Researcher: The target is the quinol monooxygenase YgiN from Eubacteriales: MIKVVAHNFVRDGCLSEFLAVVKTLVEETNSLDPGCLSYAMYQDLSDPLRVTCIEEWASEETMNSHLKSAHFRKSVEDLLPYCAKPTEASLYKKLF

The starting nanobody, numbered sequentially like the target, is: EVQLVESGGGLVQAGGSLRLSCVASGISIRHHELAWYRQPPGNERDWVATIFGVLTMYADSVKGRFTVSRDNAKNTLYLQMNSLEPEDTATYYCWDNNSKIWGQGTLVTVSS

Here is the predicted structure of the unmutated complex.
Amino acid sequence: MIKVVAHNFVRDGCLSEFLAVVKTLVEETNSLDPGCLSYAMYQDLSDPLRVTCIEEWASEETMNSHLKSAHFRKSVEDLLPYCAKPTEASLYKKLF
Amino acid sequence: EVQLVESGGGLVQAGGSLRLSCVASGISIRHHELAWYRQPPGNERDWVATIFGVLTMYADSVKGRFTVSRDNAKNTLYLQMNSLEPEDTATYYCWDNNSKIWGQGTLVTVSS
Repeated sequence: MIKVVAHNFVRDGCLSEFLAVVKTLVEETNSLDPGCLSYAMYQDLSDPLRVTCIEEWASEETMNSHLKSAHFRKSVEDLLPYCAKPTEASLYKKLF
Repeated sequence: EVQLVESGGGLVQAGGSLRLSCVASGISIRHHELAWYRQPPGNERDWVATIFGVLTMYADSVKGRFTVSRDNAKNTLYLQMNSLEPEDTATYYCWDNNSKIWGQGTLVTVSS
């Protein structure tokens, strides 16, 4: 099981556009991607322009299939104009 | 000790190509988010490209001309730079987001 935490840094004035794209991404990921155990977007309580995806995948293989998918790659390209800087992502294994 | 070491920079004429390498030691990069940044003389460090798993992303200014890749067996990140322009002149750095480590940089000079 792989946990992913991906921080997005939304450009001032672009939050609505950003959220529209990621809402579709979340819906498509949960419906289309085998091995997706959890996939949701969270807004930072102190900084509304910081939006974080928290994900769980059954395996590295299922996560990589998601990264290759047309719906994920389309969403990434559509989000670029709305981000102030590149996404920062980290992978974890569950210990407990 | 964890290190990132860039190489492959140099002087090249406009329109030319270079391939940069970033060799990691003391860590495996297999699961890491890695990136290239560049710092033009007298300017801030600008994002160029990112690789995470099979995902690659590029700044608009380099899209179609630069390709980021990696070889996990060699623990090495690459940047293939084609159709170089004088505006690409910069010190290029590799960045490992997971370790929060920069390489030392390699200078690329593109002459007209």

Modeller: Every structure and outcome here comes from prediction, with no binding measured.

Researcher: What does G53->M in the binder's CDR2 do?

Modeller: It scores far above the starting design and becomes the incumbent. The glycine version has no reliable placement on the target, whereas M53 settles against the target's helical residues E60, M63 and L67 and strand residue L91. A long, flexible, nonpolar side chain probably provides an anchor in this largely hydrophobic patch, which glycine cannot reach.

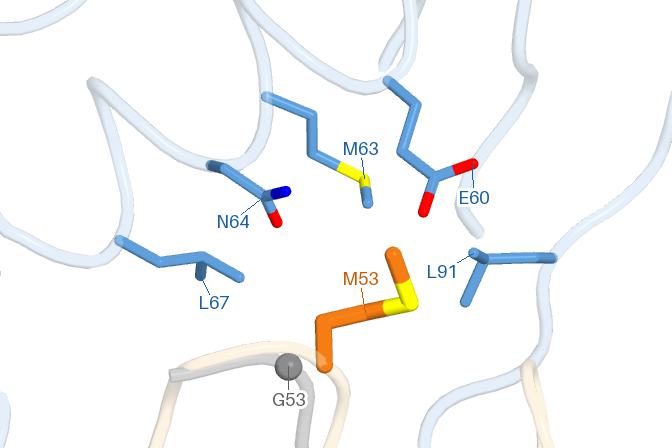
G53->M is shown by target E60, M63, N64, L67 and L91, with the old residue gray, the new one orange and the target's residues blue. These views use one predicted model apiece and draw its polar contacts as dashes; the text follows the consensus of the predictions, so the two can differ.

Researcher: And M53->R at the same position?

Modeller: The modelled interaction gets far weaker, and the binder no longer has a dependable pose. Arginine is also long and could in principle pair with target E60, but it would bring a charge among M63, L67 and L91. Length alone seems insufficient, and M53 stays.

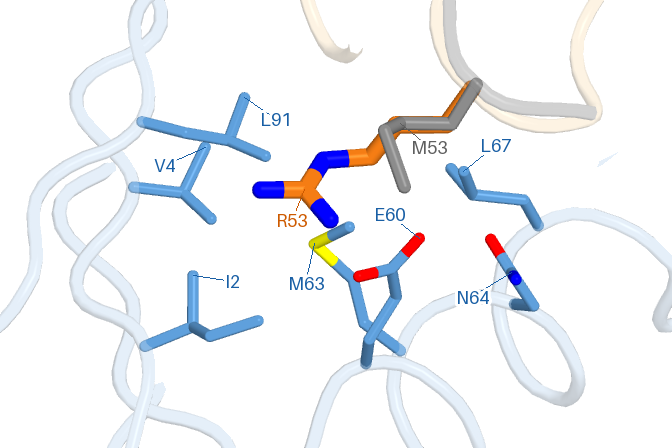
M53->R is laid onto the earlier design's pose, with target E60, M63, L67 and L91 among the residues drawn.

Researcher: How does N97->R in CDR3 fare?

Modeller: This mutant scores far below the incumbent. Like the asparagine, R97 lies against target E88, and it adds a hydrogen bond to the A89 backbone. Elsewhere, though, binder K100 loses its salt bridge to E88, binder E33 leaves that same residue, and framework W47 comes off target P86. The bulky arginine may unsettle its neighbours, costing more than one bond repays.

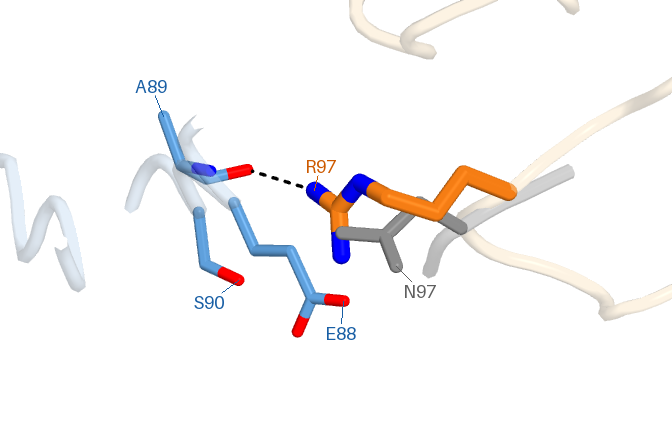
N97->R is shown beside target E88, A89 and S90.

Researcher: What about F52->P in CDR2?

Modeller: The modelled interaction is much weaker. In the incumbent, the F52 ring rests on target A89 and L91, but with proline the complex has no trustworthy arrangement. Proline removes that broad nonpolar surface and restricts the loop's backbone, and either could be responsible.

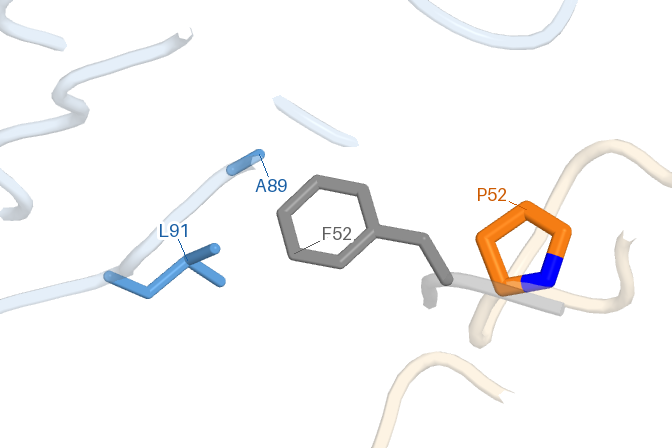
F52->P is shown with target A89 and L91.

Researcher: What happens with E33->Q in CDR1?

Modeller: It scores above the incumbent and takes its place. E33 touches target E88 and hydrogen-bonds to the A89 backbone. Q33 keeps both contacts and adds a hydrogen bond to the T87 backbone. The amide has nearly the same shape as the acid, but it can donate hydrogen bonds and puts no negative charge beside E88, which plausibly explains the gain.

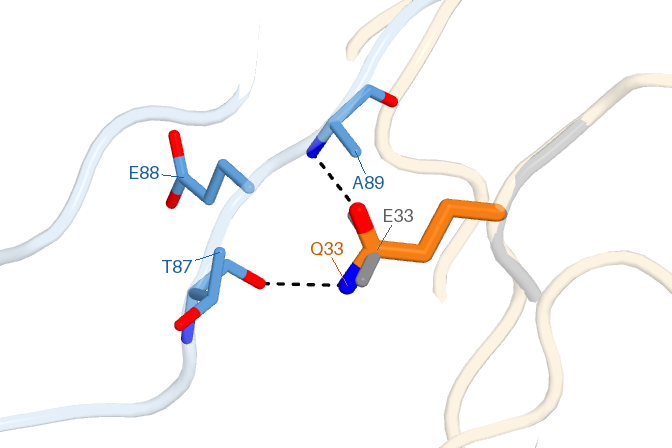
E33->Q is shown beside target T87, E88 and A89.

Researcher: How do R30->Y, T56->A and N97->L do together?

Modeller: The modelled interaction gets stronger, so all three are carried forward. In CDR1, position 30 trades a salt bridge with target E60 for a hydrogen bond and packing against it. Position 56 in CDR2 has no lasting target contact either way, and L97 lies against E88 as the asparagine does. Binder F52 now also reaches target L67, while binder K100 loses its salt bridge to E88. Better packing may outweigh the lost charge pairs, but no single substitution can take the credit.

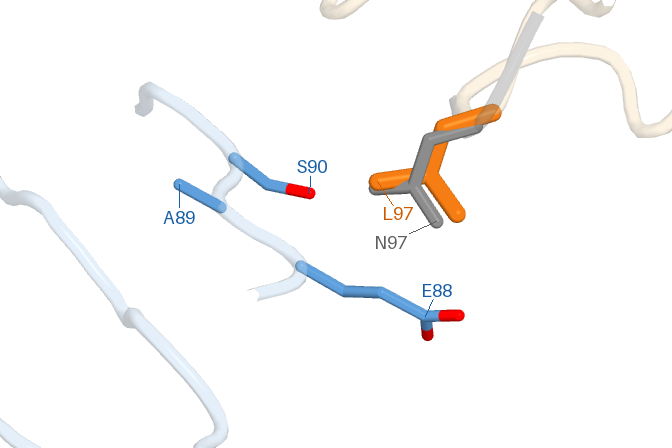
N97->L is shown with target E88, A89 and S90.

Researcher: What comes of combining F52->L, M53->A and L97->N?

Modeller: That mutant scores below the incumbent. L52 keeps target L91 but loses L67 and A89. A53 only grazes M63, N64 and L67, giving up the methionine's close fit, and binder Y30 lets go of E60. N97 still meets E88 and bonds to the A89 backbone, and the salt bridge from binder K100 returns. These polar gains apparently fail to offset two smaller hydrophobic side chains, though the effects cannot be separated.

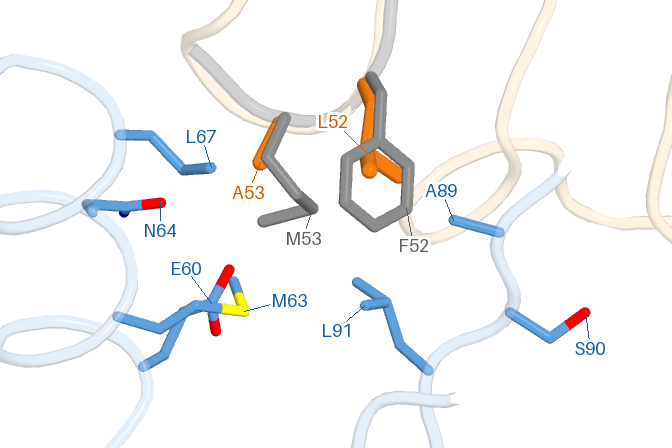
M53->A and F52->L are shown with target E60, M63, N64, L67, A89, S90 and L91.

Researcher: And F52->D alone?

Modeller: The modelled interaction weakens sharply, and the prediction cannot place the binder with confidence. Aspartate offers a short, charged group where the ring covers target L67, A89 and L91. Since proline also does poorly here, losing the ring may matter as much as adding the charge.

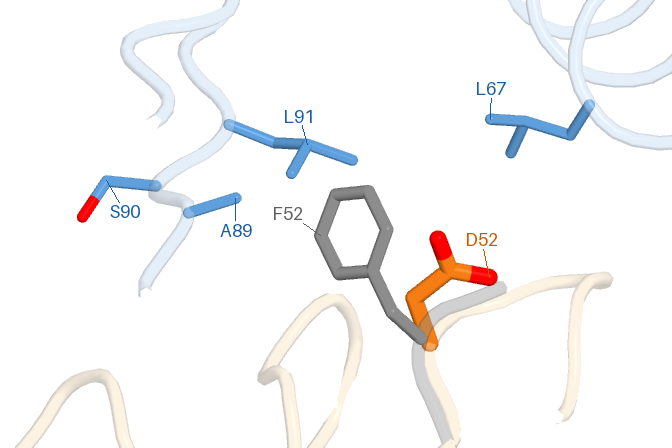
F52->D is shown by target L67, A89, S90 and L91.

Researcher: How does M53->H compare?

Modeller: It scores well below the incumbent. H53 still touches target M63 and L91 and makes a hydrogen bond to E60, but it loses L67, and binder Y30 no longer rests against E60. A rigid, polar ring probably follows this surface less well than methionine does. As with arginine, the ability to bond with E60 seems a poor exchange for nonpolar fit.

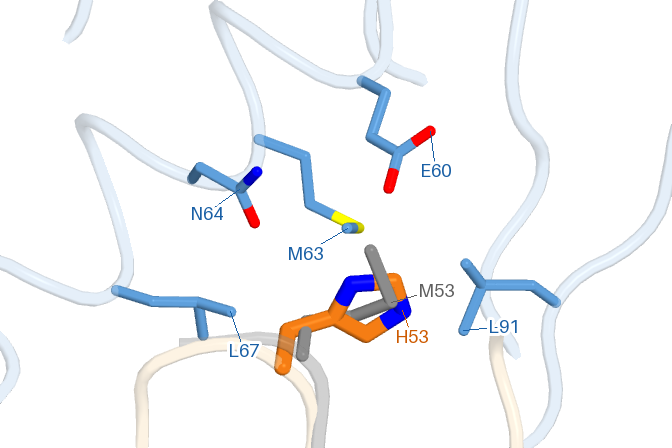
M53->H is shown with target E60, M63, N64, L67 and L91.

Researcher: What about Y30->V, H31->Y and F52->T?

Modeller: Together they make the modelled interaction far weaker, leaving no credible pose. In the incumbent, binder Y30 and H31 both hydrogen-bond to target E60, H31 also touches L91, and F52 spans L67, A89 and L91. Losing the phenylalanine could be enough, judging from the single substitutions there, so this says little about valine at 30 or tyrosine at 31.

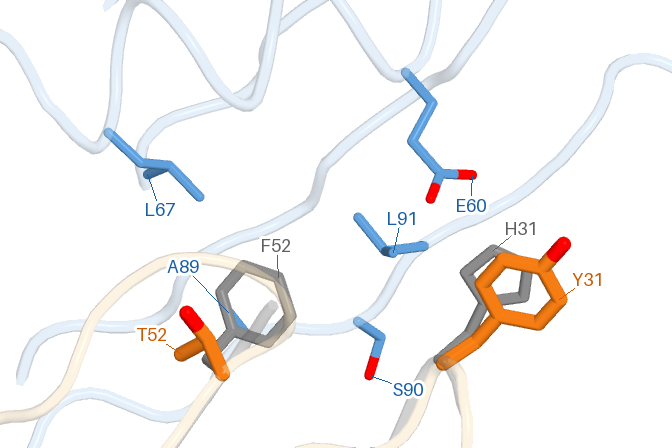
H31->Y and F52->T are laid onto the earlier design's pose, with target E60, L67, A89, S90 and L91.

Researcher: Where does the mutant with F52->L, L55->V and L97->V land?

Modeller: It scores below the incumbent. L52 again holds only target L91, V55 touches L67 instead of F72, and V97 stays against E88. Binder N98 gains hydrogen bonds to S90 and the A89 backbone, while binder W47 loses target L80. Both mutants carrying L52 keep a pose yet score lower, which suggests leucine is a partial stand-in for the ring, although neither isolates it.

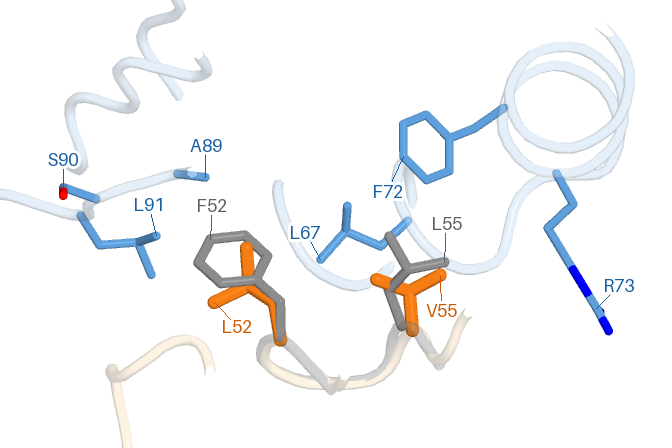
F52->L and L55->V are shown with target L67, F72, R73, A89, S90 and L91.

Researcher: What do V54->L, L55->V and Y58->Q do to CDR2?

Modeller: The modelled interaction becomes much weaker. V54 sits against target N64, L67 and K68, and its backbone hydrogen-bonds to R73. L54 keeps only N64 and K68, and binder F52 also loses L67. V55 retains F72 and adds L67, while position 58 just brushes L80 with either side chain. The longer leucine may shift the loop, but that is uncertain with three substitutions at once.

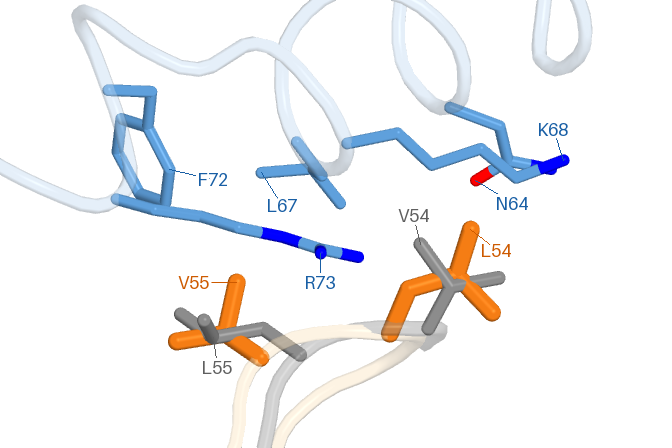
V54->L and L55->V are shown by target N64, L67, K68, F72 and R73.

Researcher: And V54->S by itself?

Modeller: This scores below the incumbent. Serine keeps the K68 contact and the backbone bond to R73, and makes several hydrogen bonds with target N64, which binder M53 now touches too. However, it loses L67, and binder W47 leaves L80. Both replacements for valine give up L67, so a compact nonpolar contact there may be worth more than extra hydrogen bonds.

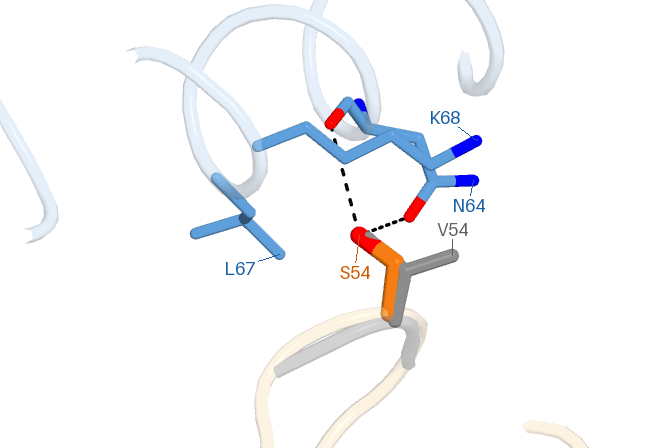
V54->S is shown beside target N64, L67 and K68.

Researcher: What is the result of Y30->R, T50->M and L55->I?

Modeller: The mutant scores far below the incumbent. R30 restores the salt bridge to target E60 in place of the tyrosine's contacts, and I55 still meets F72. M50 in CDR2 loses the threonine's faint touch on P86, and binder W47 loses L80. These modest contact changes do not explain so large a drop.

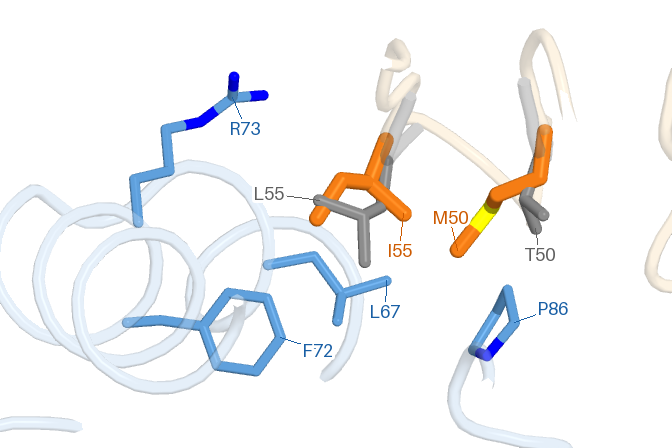
L55->I and T50->M are shown with target L67, F72, R73 and P86.

Researcher: How about Y30->G, F52->K and L55->Y?

Modeller: The modelled interaction is far weaker, and no reliable pose emerges. Glycine removes the side chain that meets target E60, lysine brings charge to the patch around L67, A89 and L91, and tyrosine adds bulk where leucine meets F72. The change at 52 is a likely contributor, but the others may share the cost.

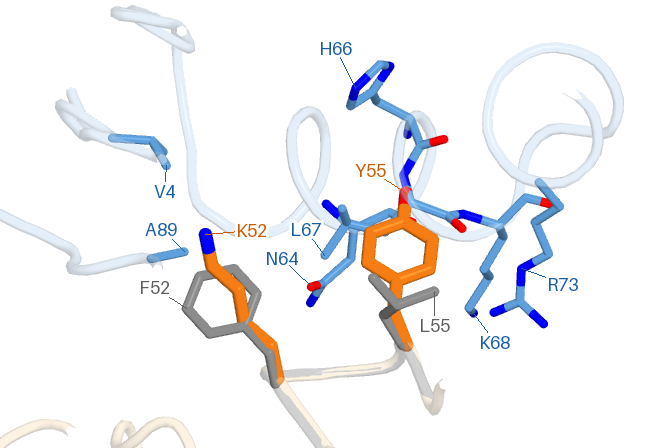
L55->Y and F52->K are laid onto the earlier design's pose, with target L67, K68, R73 and A89 among the residues drawn.

Researcher: What does Y30->N do alone?

Modeller: It scores about level with the incumbent, which stays. N30 makes no persistent target contact, so the tyrosine's hydrogen bond and packing with E60 appear dispensable. A contact can be present in a model without contributing much.

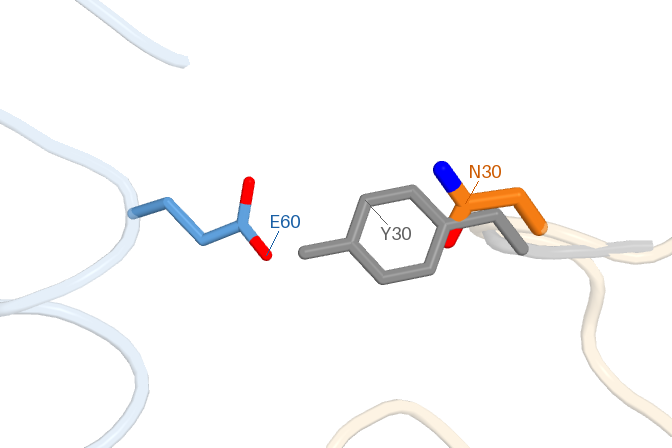
Y30->N is shown with target E60.

Researcher: Which design is best overall?

Modeller: The one carrying R30->Y, E33->Q, G53->M, T56->A and N97->L scores far above the start and has a confidently predicted interface: EVQLVESGGGLVQAGGSLRLSCVASGISIYHHQLAWYRQPPGNERDWVATIFMVLAMYADSVKGRFTVSRDNAKNTLYLQMNSLEPEDTATYYCWDLNSKIWGQGTLVTVSS

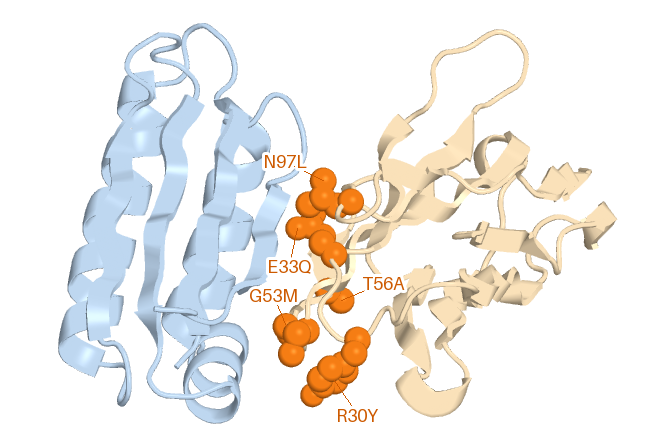
The whole final complex is shown with the target pale blue, the binder pale orange and side chains that differ from the start as orange spheres.

Researcher: What does this target want from a binder?

Modeller: The predictions favor a nonpolar CDR2 centred on target M63, L67 and L91. That means an aromatic ring at binder position 52, a flexible methionine at 53, and a compact valine at 54, whose backbone bonds to target R73. At binder position 33, they favor a neutral amide that bonds to the target's T87 and A89 backbone.

Around this core, binder H31 meets target E60 and L91, L55 meets F72, M57 meets V76, W47 meets L80 and P86, and L97 meets E88, though their individual worth is not established. Position 30 accepts asparagine as readily as tyrosine.

The predictions disfavor charged or polar replacements at 52 to 54, proline at 52 and arginine at 97. On this surface, extra hydrogen bonds do not appear to make up for lost hydrophobic packing.